# Designing a minibinder for a CoA-binding protein

The target is a CoA-binding protein from a Gemmatimonadota bacterium.

Target sequence: MGEVHHIAVVGLSRNLEKPARRVPSYLAAKGYDVIPVNPNAERLLGRVSSPNLESVKGTIDLVLIFRPDADAGSLIEQAVHHPEKPAIWLQTGIRSVPEVDAARAEGRTVVQDLCIFRVHRALMD

Starting binder sequence: QERTREEFQELLIEAVEQFRREGRNEDREEYLEEMAEKFLKKRKRFGISEEEVKQKFWLAMRLSLKPERKR

Structure prediction before any mutation:
């Protein structure tokens, strides 16, 4: 598994007060290539938003998911079948998703129930 | 419960930070397995599998692999 640079963020929010907006904004400010995936927005973080993960072209190192447990399973499956074979990160509160075990069996690195912002801050400060 | 899960996250983040400060090379899978095993040895009360911890350490370290050197 190489470096993480290209991060597709599923469920990136328009709402400046939500973690689903603030965390991706932090990552973009730190130089990551944050690729917004939100079918209900045309543009996010100065970028064209993709309607779904399948339509994201180019390199994806990591899929970062801010969707509830009920939606997360299909998103994990989409990431597993994505040609770029990205690692998968489920944000805080998203856990015990049955598809996590299946994704790991397919060789994907999967993190669940952990805040990428807190981890990144600890690593860089 | 929620408090227990938050406590686990805080301890894991502290462990990641400690490993970074120690300057360990993170590209060796054996090292990551050793760290996960040691982390869990004293923290079995959380009921988290060794695989779960290894995945967290592995991906967390990939976020920090390249503090670029200018040029």
């Amino acid at each position: 598994m190489g470096e993480v640079h290209h991060i597709a963020v599923v469920g990136l929010s328009r709402n400046l007060e939500k973690p689903a907006r603030r965390v991706p904004s932090y990552l973009a400010a730190k130089g990551y290539d944050v690729i917004p995936v939100n079918p209900n927005a045309e543009r996010l973080l100065g970028r064209v938003s993709s309607p779904n993960l399948e339509s994201v072209k180019g390199t994806i190192d990591l899929v970062l998911i801010f969707r509830p447990d009920a939606d997360a399973g299909s998103l994990i499956e989409q990431a597993v079948h994505h040609p770029e074979k990205p690692a998968i990160w489920l944000q805080t509160g998203i856990r015990s998703v049955p598809e996590v075990d299946a994704a790991r069996a397919e060789g994907r690195t999967v993190v669940q129930d952990l805040c990428i912002f807190r981890v990144h801050r600890a690593l860089m400060d | 419960q929620e408090r227990t899960r938050e406590e686990f996250q805080e301890l894991l983040i502290e462990a990641v930070e400690q490993f970074r400060r120690e300057g360990r090379n993170e590209d060796r899978e054996e090292y990551l397995e050793e760290m996960a095993e040691k982390f869990l040895k004293k923290r079995k009360r959380f009921g988290i599998s060794e695989e779960e911890v290894k995945q967290k350490f592995w991906l967390a370290m990939r976020l920090s692999l390249k503090p670029e050197r200018k040029r």

However plausible they look, the structures and binding effects described here are computed, not measured.

## Around target Leu123 and the start of binder helix 3

Mutating Glu51 to Gly, in the binder's third helix, is expected to weaken binding. The glutamate has no stable contact with the target, and the variant cannot be placed on the target with confidence, so contacts offer no explanation. Glycine's flexibility may loosen the helix in this sequence. The starting design remains the incumbent, the best so far and the basis for the next variant.

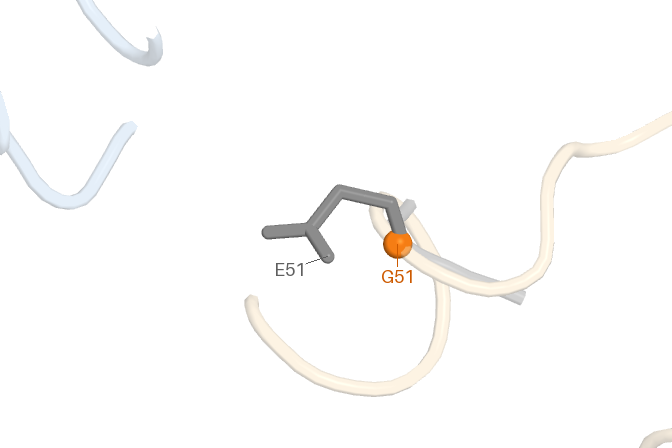
Binder Glu51 to Gly, with the old side chain in gray and the new residue in orange; target residues, blue in close-ups, are too distant to appear. In every panel, a dashed line is a polar contact in that particular model; the text counts only contacts that most of the models share.

With binder Val16 changed to Leu, binding is expected to increase greatly relative to the incumbent. From helix 1, valine rests against target Leu123, while leucine reaches Val119 as well. The longer side chain probably fills this hydrophobic patch on the target helix better. Nearby, binder Glu17 and Phe19 gain contacts with target Ala122 and Leu123, respectively. Leu16 is carried forward.

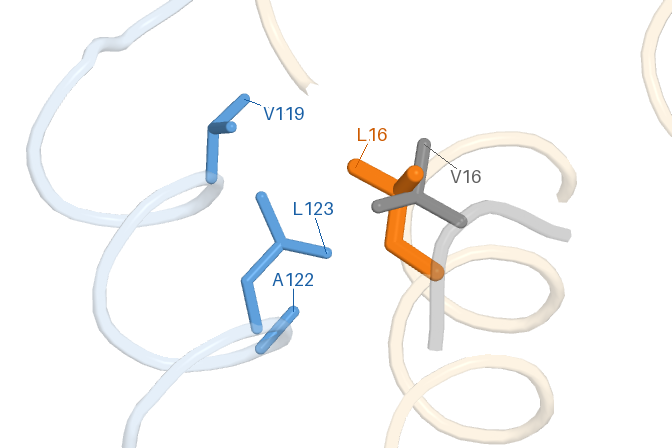
Binder Val16 to Leu, with target Val119, Ala122 and Leu123.

Predicted engagement of the target by the Arg24 to Leu variant is essentially unchanged. This binder loop position makes no lasting target contact with either side chain, so the added hydrophobic surface seems to have no partner. The incumbent stays.

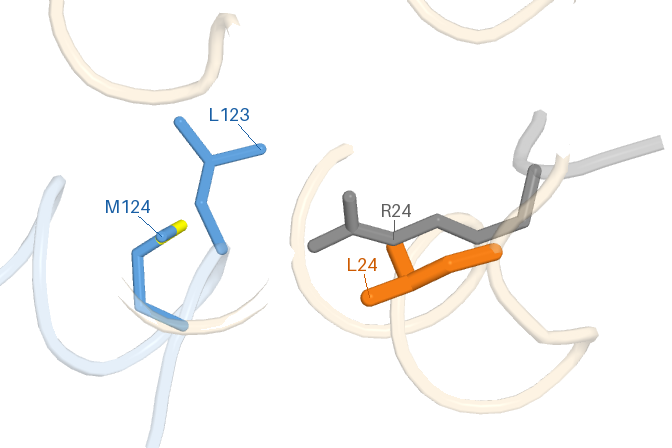
Binder Arg24 to Leu, with target Leu123 and Met124.

## Helix 3 and the target's strands

The next variant models Gln55 to Phe in binder helix 3, and it appears to leave binding much as it is. Glutamine hydrogen-bonds to target Arg104 and the backbone of Val110. Phenylalanine cannot make those bonds but lies against target Arg104, Thr109 and Val110, and its broad ring may make up the difference. The mutation is not kept.

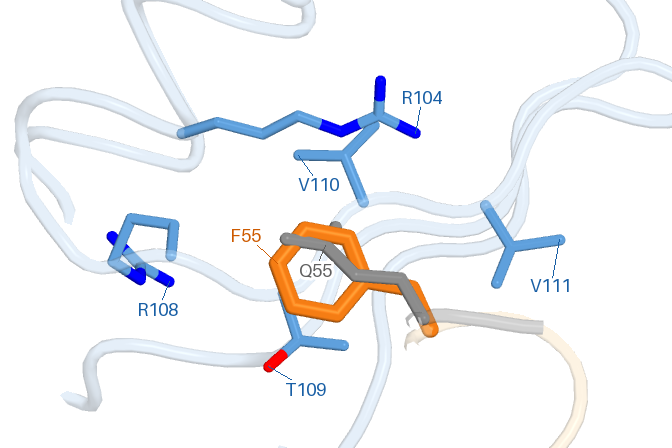
Binder Gln55 to Phe, with target Arg104, Thr109 and Val110.

Changing Ser64 to Pro on the binder lowers predicted affinity. Serine only grazes target Leu123 and Met124, whereas proline meets target Glu3, Val4 and Tyr32 and makes a backbone hydrogen bond to the tyrosine. Proline lacks the amide hydrogen a helix relies on, so distortion of helix 3 may outweigh these new contacts. Ser64 stays.

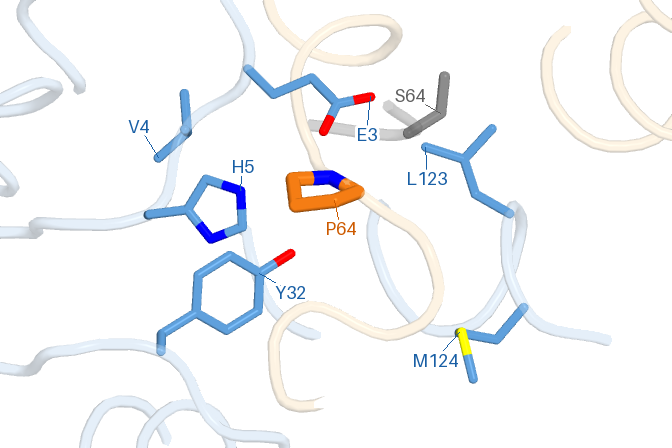
Binder Ser64 to Pro, with target Glu3, Val4, Tyr32, Leu123 and Met124.

Together, binder Glu52 to Asp, Gln55 to Ser and Pro67 to Ala are expected to improve binding. Asp52 preserves the salt bridge to target Arg104 and the hydrogen bond to Gln112. Ser55 keeps the bond to the target's Val110 backbone while giving up glutamine's other contacts. Ala67 settles against target Met124, where proline only brushed Glu3. Removing a helical proline could help, but no single mutation can be credited. All three enter the incumbent.

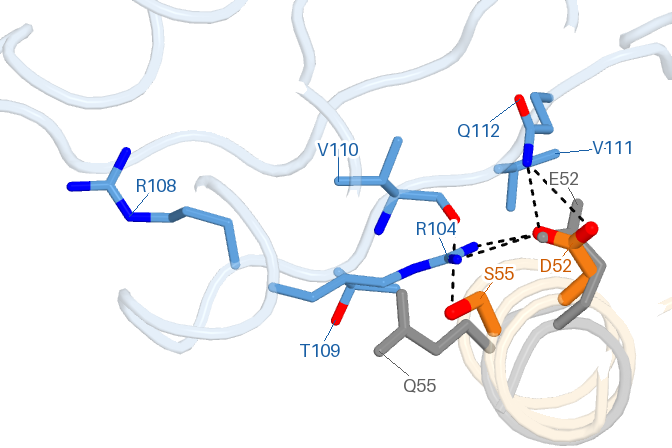
Binder Gln55 to Ser and Glu52 to Asp, with target Arg104, Val110 and Gln112.

## The rim and the hydrophobic center

Once binder Arg5 to Ala, Phe19 to Asp and Lys70 to Leu are combined, binding is expected to stay about level with the incumbent. Ala5 loses the salt bridge to target Asp113 but also removes a positive charge from beside target Arg95. Asp19 lets go of target Leu123, while Leu70 finds new contacts with target Lys30, Tyr32 and Met124. Gains and losses may cancel, and none of the mutations is kept.

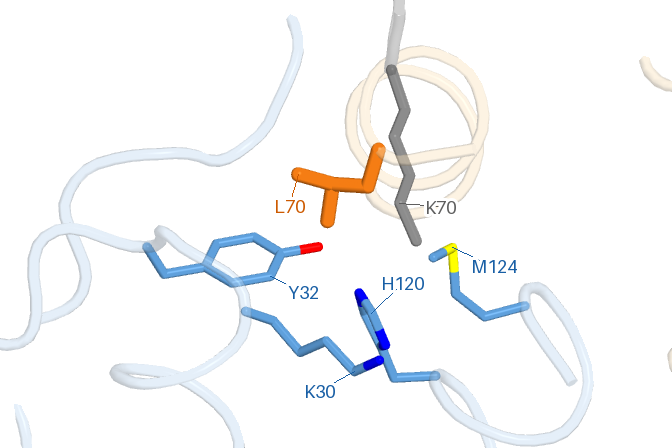
Binder Lys70 to Leu, with target Lys30, Tyr32, His120 and Met124.

For the binder variant carrying Arg20 to Leu, Leu59 to Ile and Leu65 to Arg, modeled engagement wanes sharply. Leu20 cannot replace arginine's hydrogen bonds to the target backbone at Ala122 and Asp125. Leu59 nestles among target Leu62, Ala87, Trp89, Thr109 and Val111, but isoleucine, which branches closer to the backbone, retains only Trp89 and Val111. Arg65 trades contact with target Glu3 for packing and a hydrogen bond at Met1. The lost anchoring and poorer fit are both plausible causes, and the variant is dropped.

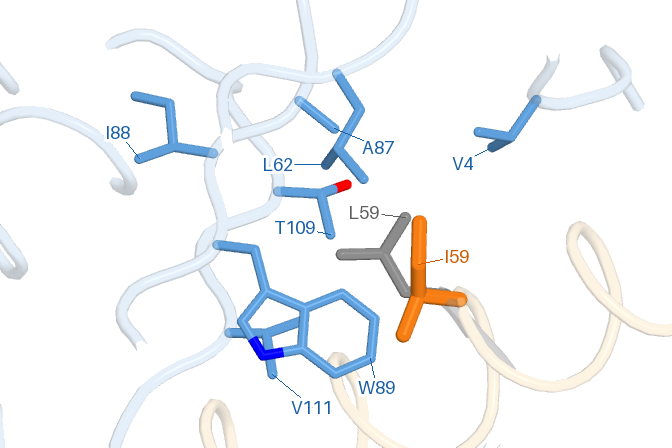
Binder Leu59 to Ile, with target Leu62, Ala87, Trp89, Thr109 and Val111.

## Along helix 3, from target Arg104 to Tyr32

Binder Glu51 to Gly is modeled again, now on the current incumbent, and it appears to enhance binding. Here glutamate leans on target Arg104, which glycine hardly reaches. Binder Ser55 gains a hydrogen bond to that arginine and a contact with target Val111, so removing the side chain may let its neighbors settle. The same mutation was unfavorable in the starting sequence, which shows how much context matters. Gly51 is kept.

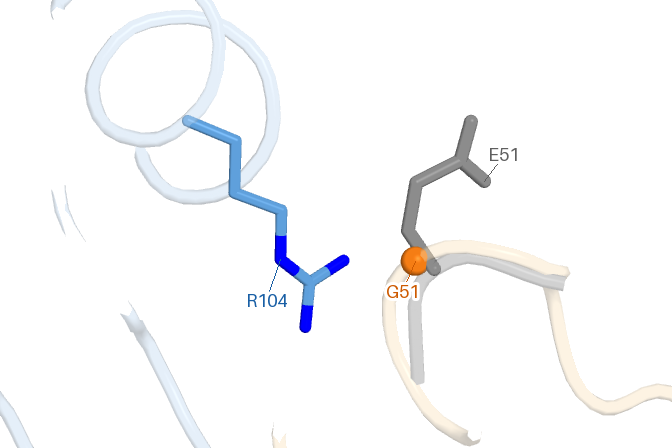
Binder Glu51 to Gly, with target Arg104.

Changing Ser55 to Leu on the binder decreases predicted affinity steeply. Leucine touches target Arg104 and Thr109 but forfeits the hydrogen bonds to Arg104 and the Val110 backbone, and binder Asp52 loses its bond to target Gln112. Since phenylalanine was tolerated earlier, neither bulk nor lost polarity is a full explanation. Serine's bonds may matter more now that its neighbors are smaller. Ser55 stays.

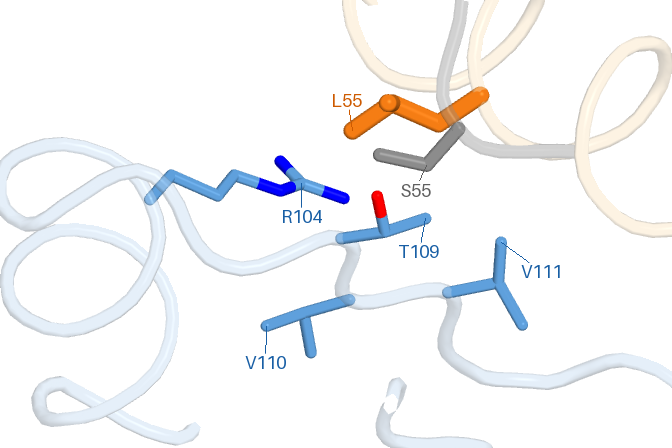
Binder Ser55 to Leu, with target Arg104, Thr109, Val110 and Val111.

Combining binder Asp52 to Gln, Ser64 to Leu and Ala67 to Trp is expected to weaken binding severely. In the incumbent, Asp52 pairs with target Arg104, while Ser64 and Ala67 sit against target Leu123 and Met124. The variant has no reliable modeled placement, so its contacts are unknown. Loss of the charge and crowding by larger side chains are both possible, and the incumbent stands.

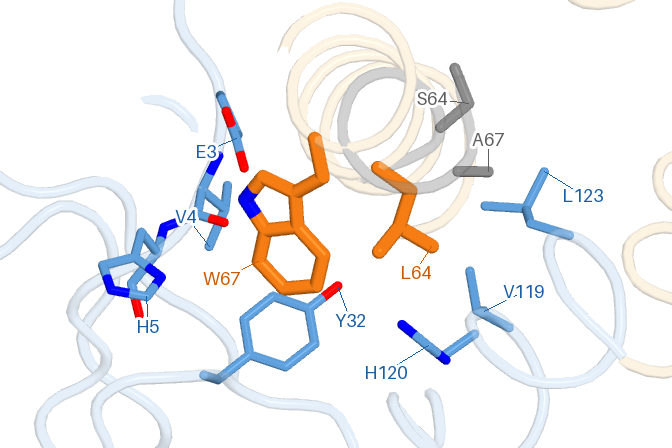
Binder Ala67 to Trp and Ser64 to Leu, overlaid on the earlier design's pose, with target Glu3, Tyr32, His120 and Leu123.

With binder Lys56 to Leu, Trp58 to Ile and Lys66 to Phe, predicted engagement intensifies. Leu56 keeps target Leu114 and exchanges Val111 for Val119, placing an uncharged side chain among hydrophobic partners. Ile58 holds target Thr109 but releases Met1. Phe66 gives up a salt bridge to target Glu3, yet spreads beyond Glu3 and Tyr32 onto Val4, His5 and Gly31. Better nonpolar packing is a likely reason, though the individual effects cannot be separated. All three are carried forward.

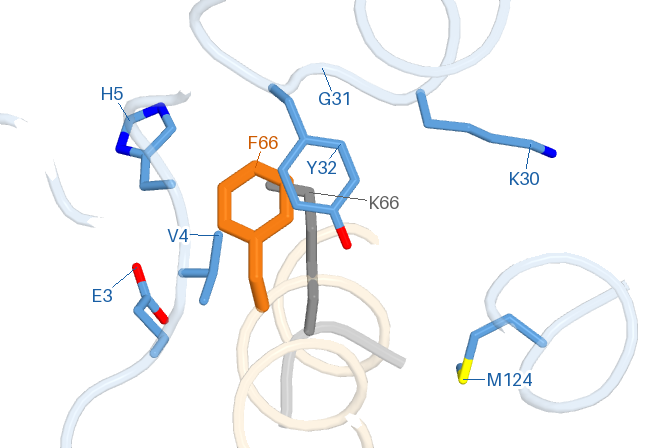
Binder Lys66 to Phe, with target Glu3, Val4, His5, Gly31 and Tyr32.

## The binder's helices and their target partners

The next model combines binder Glu2 to Gln, Ile13 to Val and Glu37 to Arg, and binding appears heavily impaired. Positions 2 and 37 have no persistent target contact before or after. In helix 1, Ile13 touches target Arg118 and Val119, but the shorter valine reaches only Arg118. Binder Phe19 also loses target Leu123. Looser helix 1 packing could be responsible, although indirect effects of the charge changes remain possible. The variant is set aside.

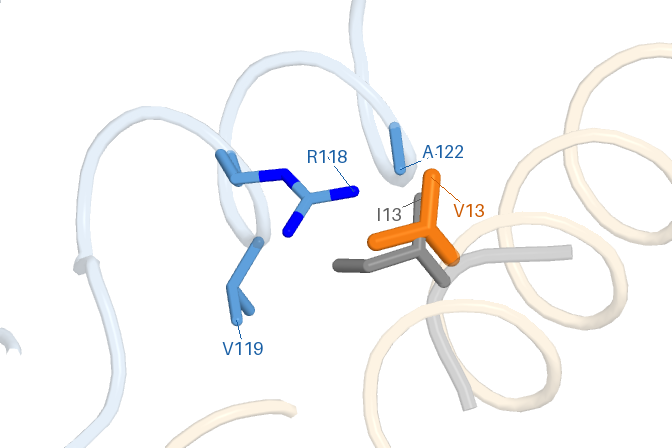
Binder Ile13 to Val, with target Arg118, Val119 and Ala122.

Once binder Leu16 to Ser, Gly51 to Tyr and Ser64 to Thr are introduced, binding is expected to fall far below the incumbent's. Leucine covers target Val119 and Ala122, whereas the small, polar serine merely skims Leu123. Tyr51 touches target Arg104 but lacks glycine's backbone hydrogen bond to it, and Thr64 rests on target Leu123 where serine grazed Met124. Losing Leu16 is a reasonable suspect given its earlier benefit, but it is not isolated here. Nothing is kept.

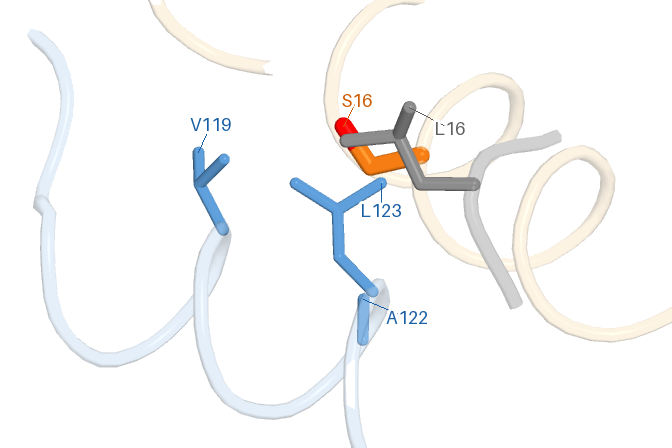
Binder Leu16 to Ser, with target Val119, Ala122 and Leu123.

Changing Met35 to Lys in binder helix 2 greatly reduces predicted affinity. Neither residue holds a contact with the target, yet helix 1 contacts shift: binder Phe8 and Leu12 gain target Asp113 and Leu114, while binder Glu17 and Phe19 lose target Ala122 and Leu123. The new charge may disturb the internal packing that positions this helix. Met35 stays.

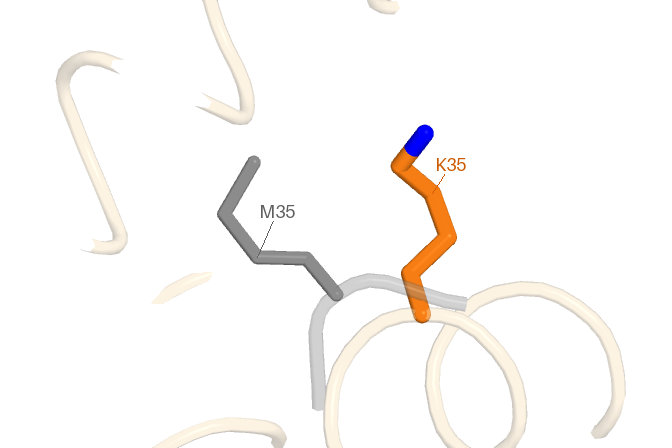
Binder Met35 to Lys, with the old binder overlaid on the new pose and no target residue near enough to draw.

Binder Asp52 to Glu, Glu68 to Tyr and Arg71 to Gln together are expected to leave binding roughly as is. Glu52 makes only glancing contact with target Arg104 and Gln112, losing aspartate's salt bridge and hydrogen bond. Contact with target Met124 fades at binder position 68 and disappears at 71. The contacts do not explain why these losses cost so little. The incumbent is retained.

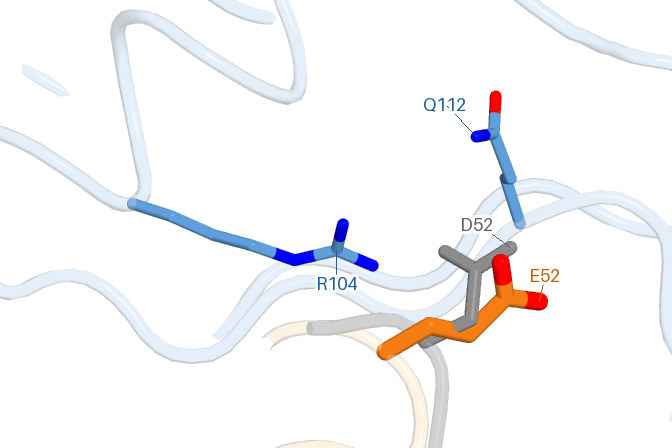
Binder Asp52 to Glu, with target Arg104 and Gln112.

## The whole interface

The best design overall carries Val16 to Leu, Glu51 to Gly, Glu52 to Asp, Gln55 to Ser, Lys56 to Leu, Trp58 to Ile, Lys66 to Phe and Pro67 to Ala. It is predicted to bind far better than the starting design, and its interface is modeled with confidence.

Final binder sequence: QERTREEFQELLIEALEQFRREGRNEDREEYLEEMAEKFLKKRKRFGISEGDVKSLFILAMRLSLFAERKR

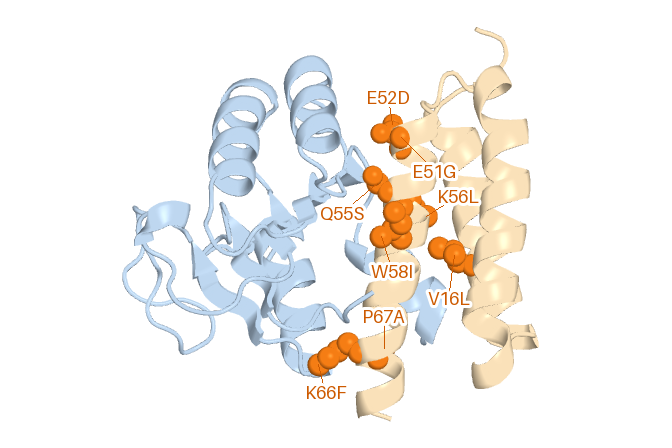
The final complex, with the target in pale blue, the binder in pale orange and side chains that differ from the start as orange spheres.

The predictions favor a binder that presents well-fitted hydrophobic side chains from helices 1 and 3. On helix 1, Ile13, Leu16 and Phe19 cover the target helix around Val119, Ala122 and Leu123, with the clearest evidence for leucine at 16. On helix 3, Leu59 and Leu63 meet the surface around target Trp89. Binder Leu56, Ile58 and Phe66 are favored as a group.

Around this center, the favored designs keep polar anchors: binder Arg20 for the target backbone near Ala122, an acidic residue at binder 52 for target Arg104 and Gln112, and a small hydrogen-bonding residue at binder 55 for the target's Val110 backbone. Glycine at binder 51 is favored only in the later sequence, alongside Leu16, Asp52, Ser55 and Ala67.

On the binder, the predictions argue against proline at 64, leucine in place of Ser55 and lysine at 35, even though that position lies off the interface. With less certainty, because the mutations came in groups, they also disfavor shrinking Ile13 or Leu16, replacing Arg20 or Leu59, neutralizing Asp52, and putting bulky side chains at 64 and 67.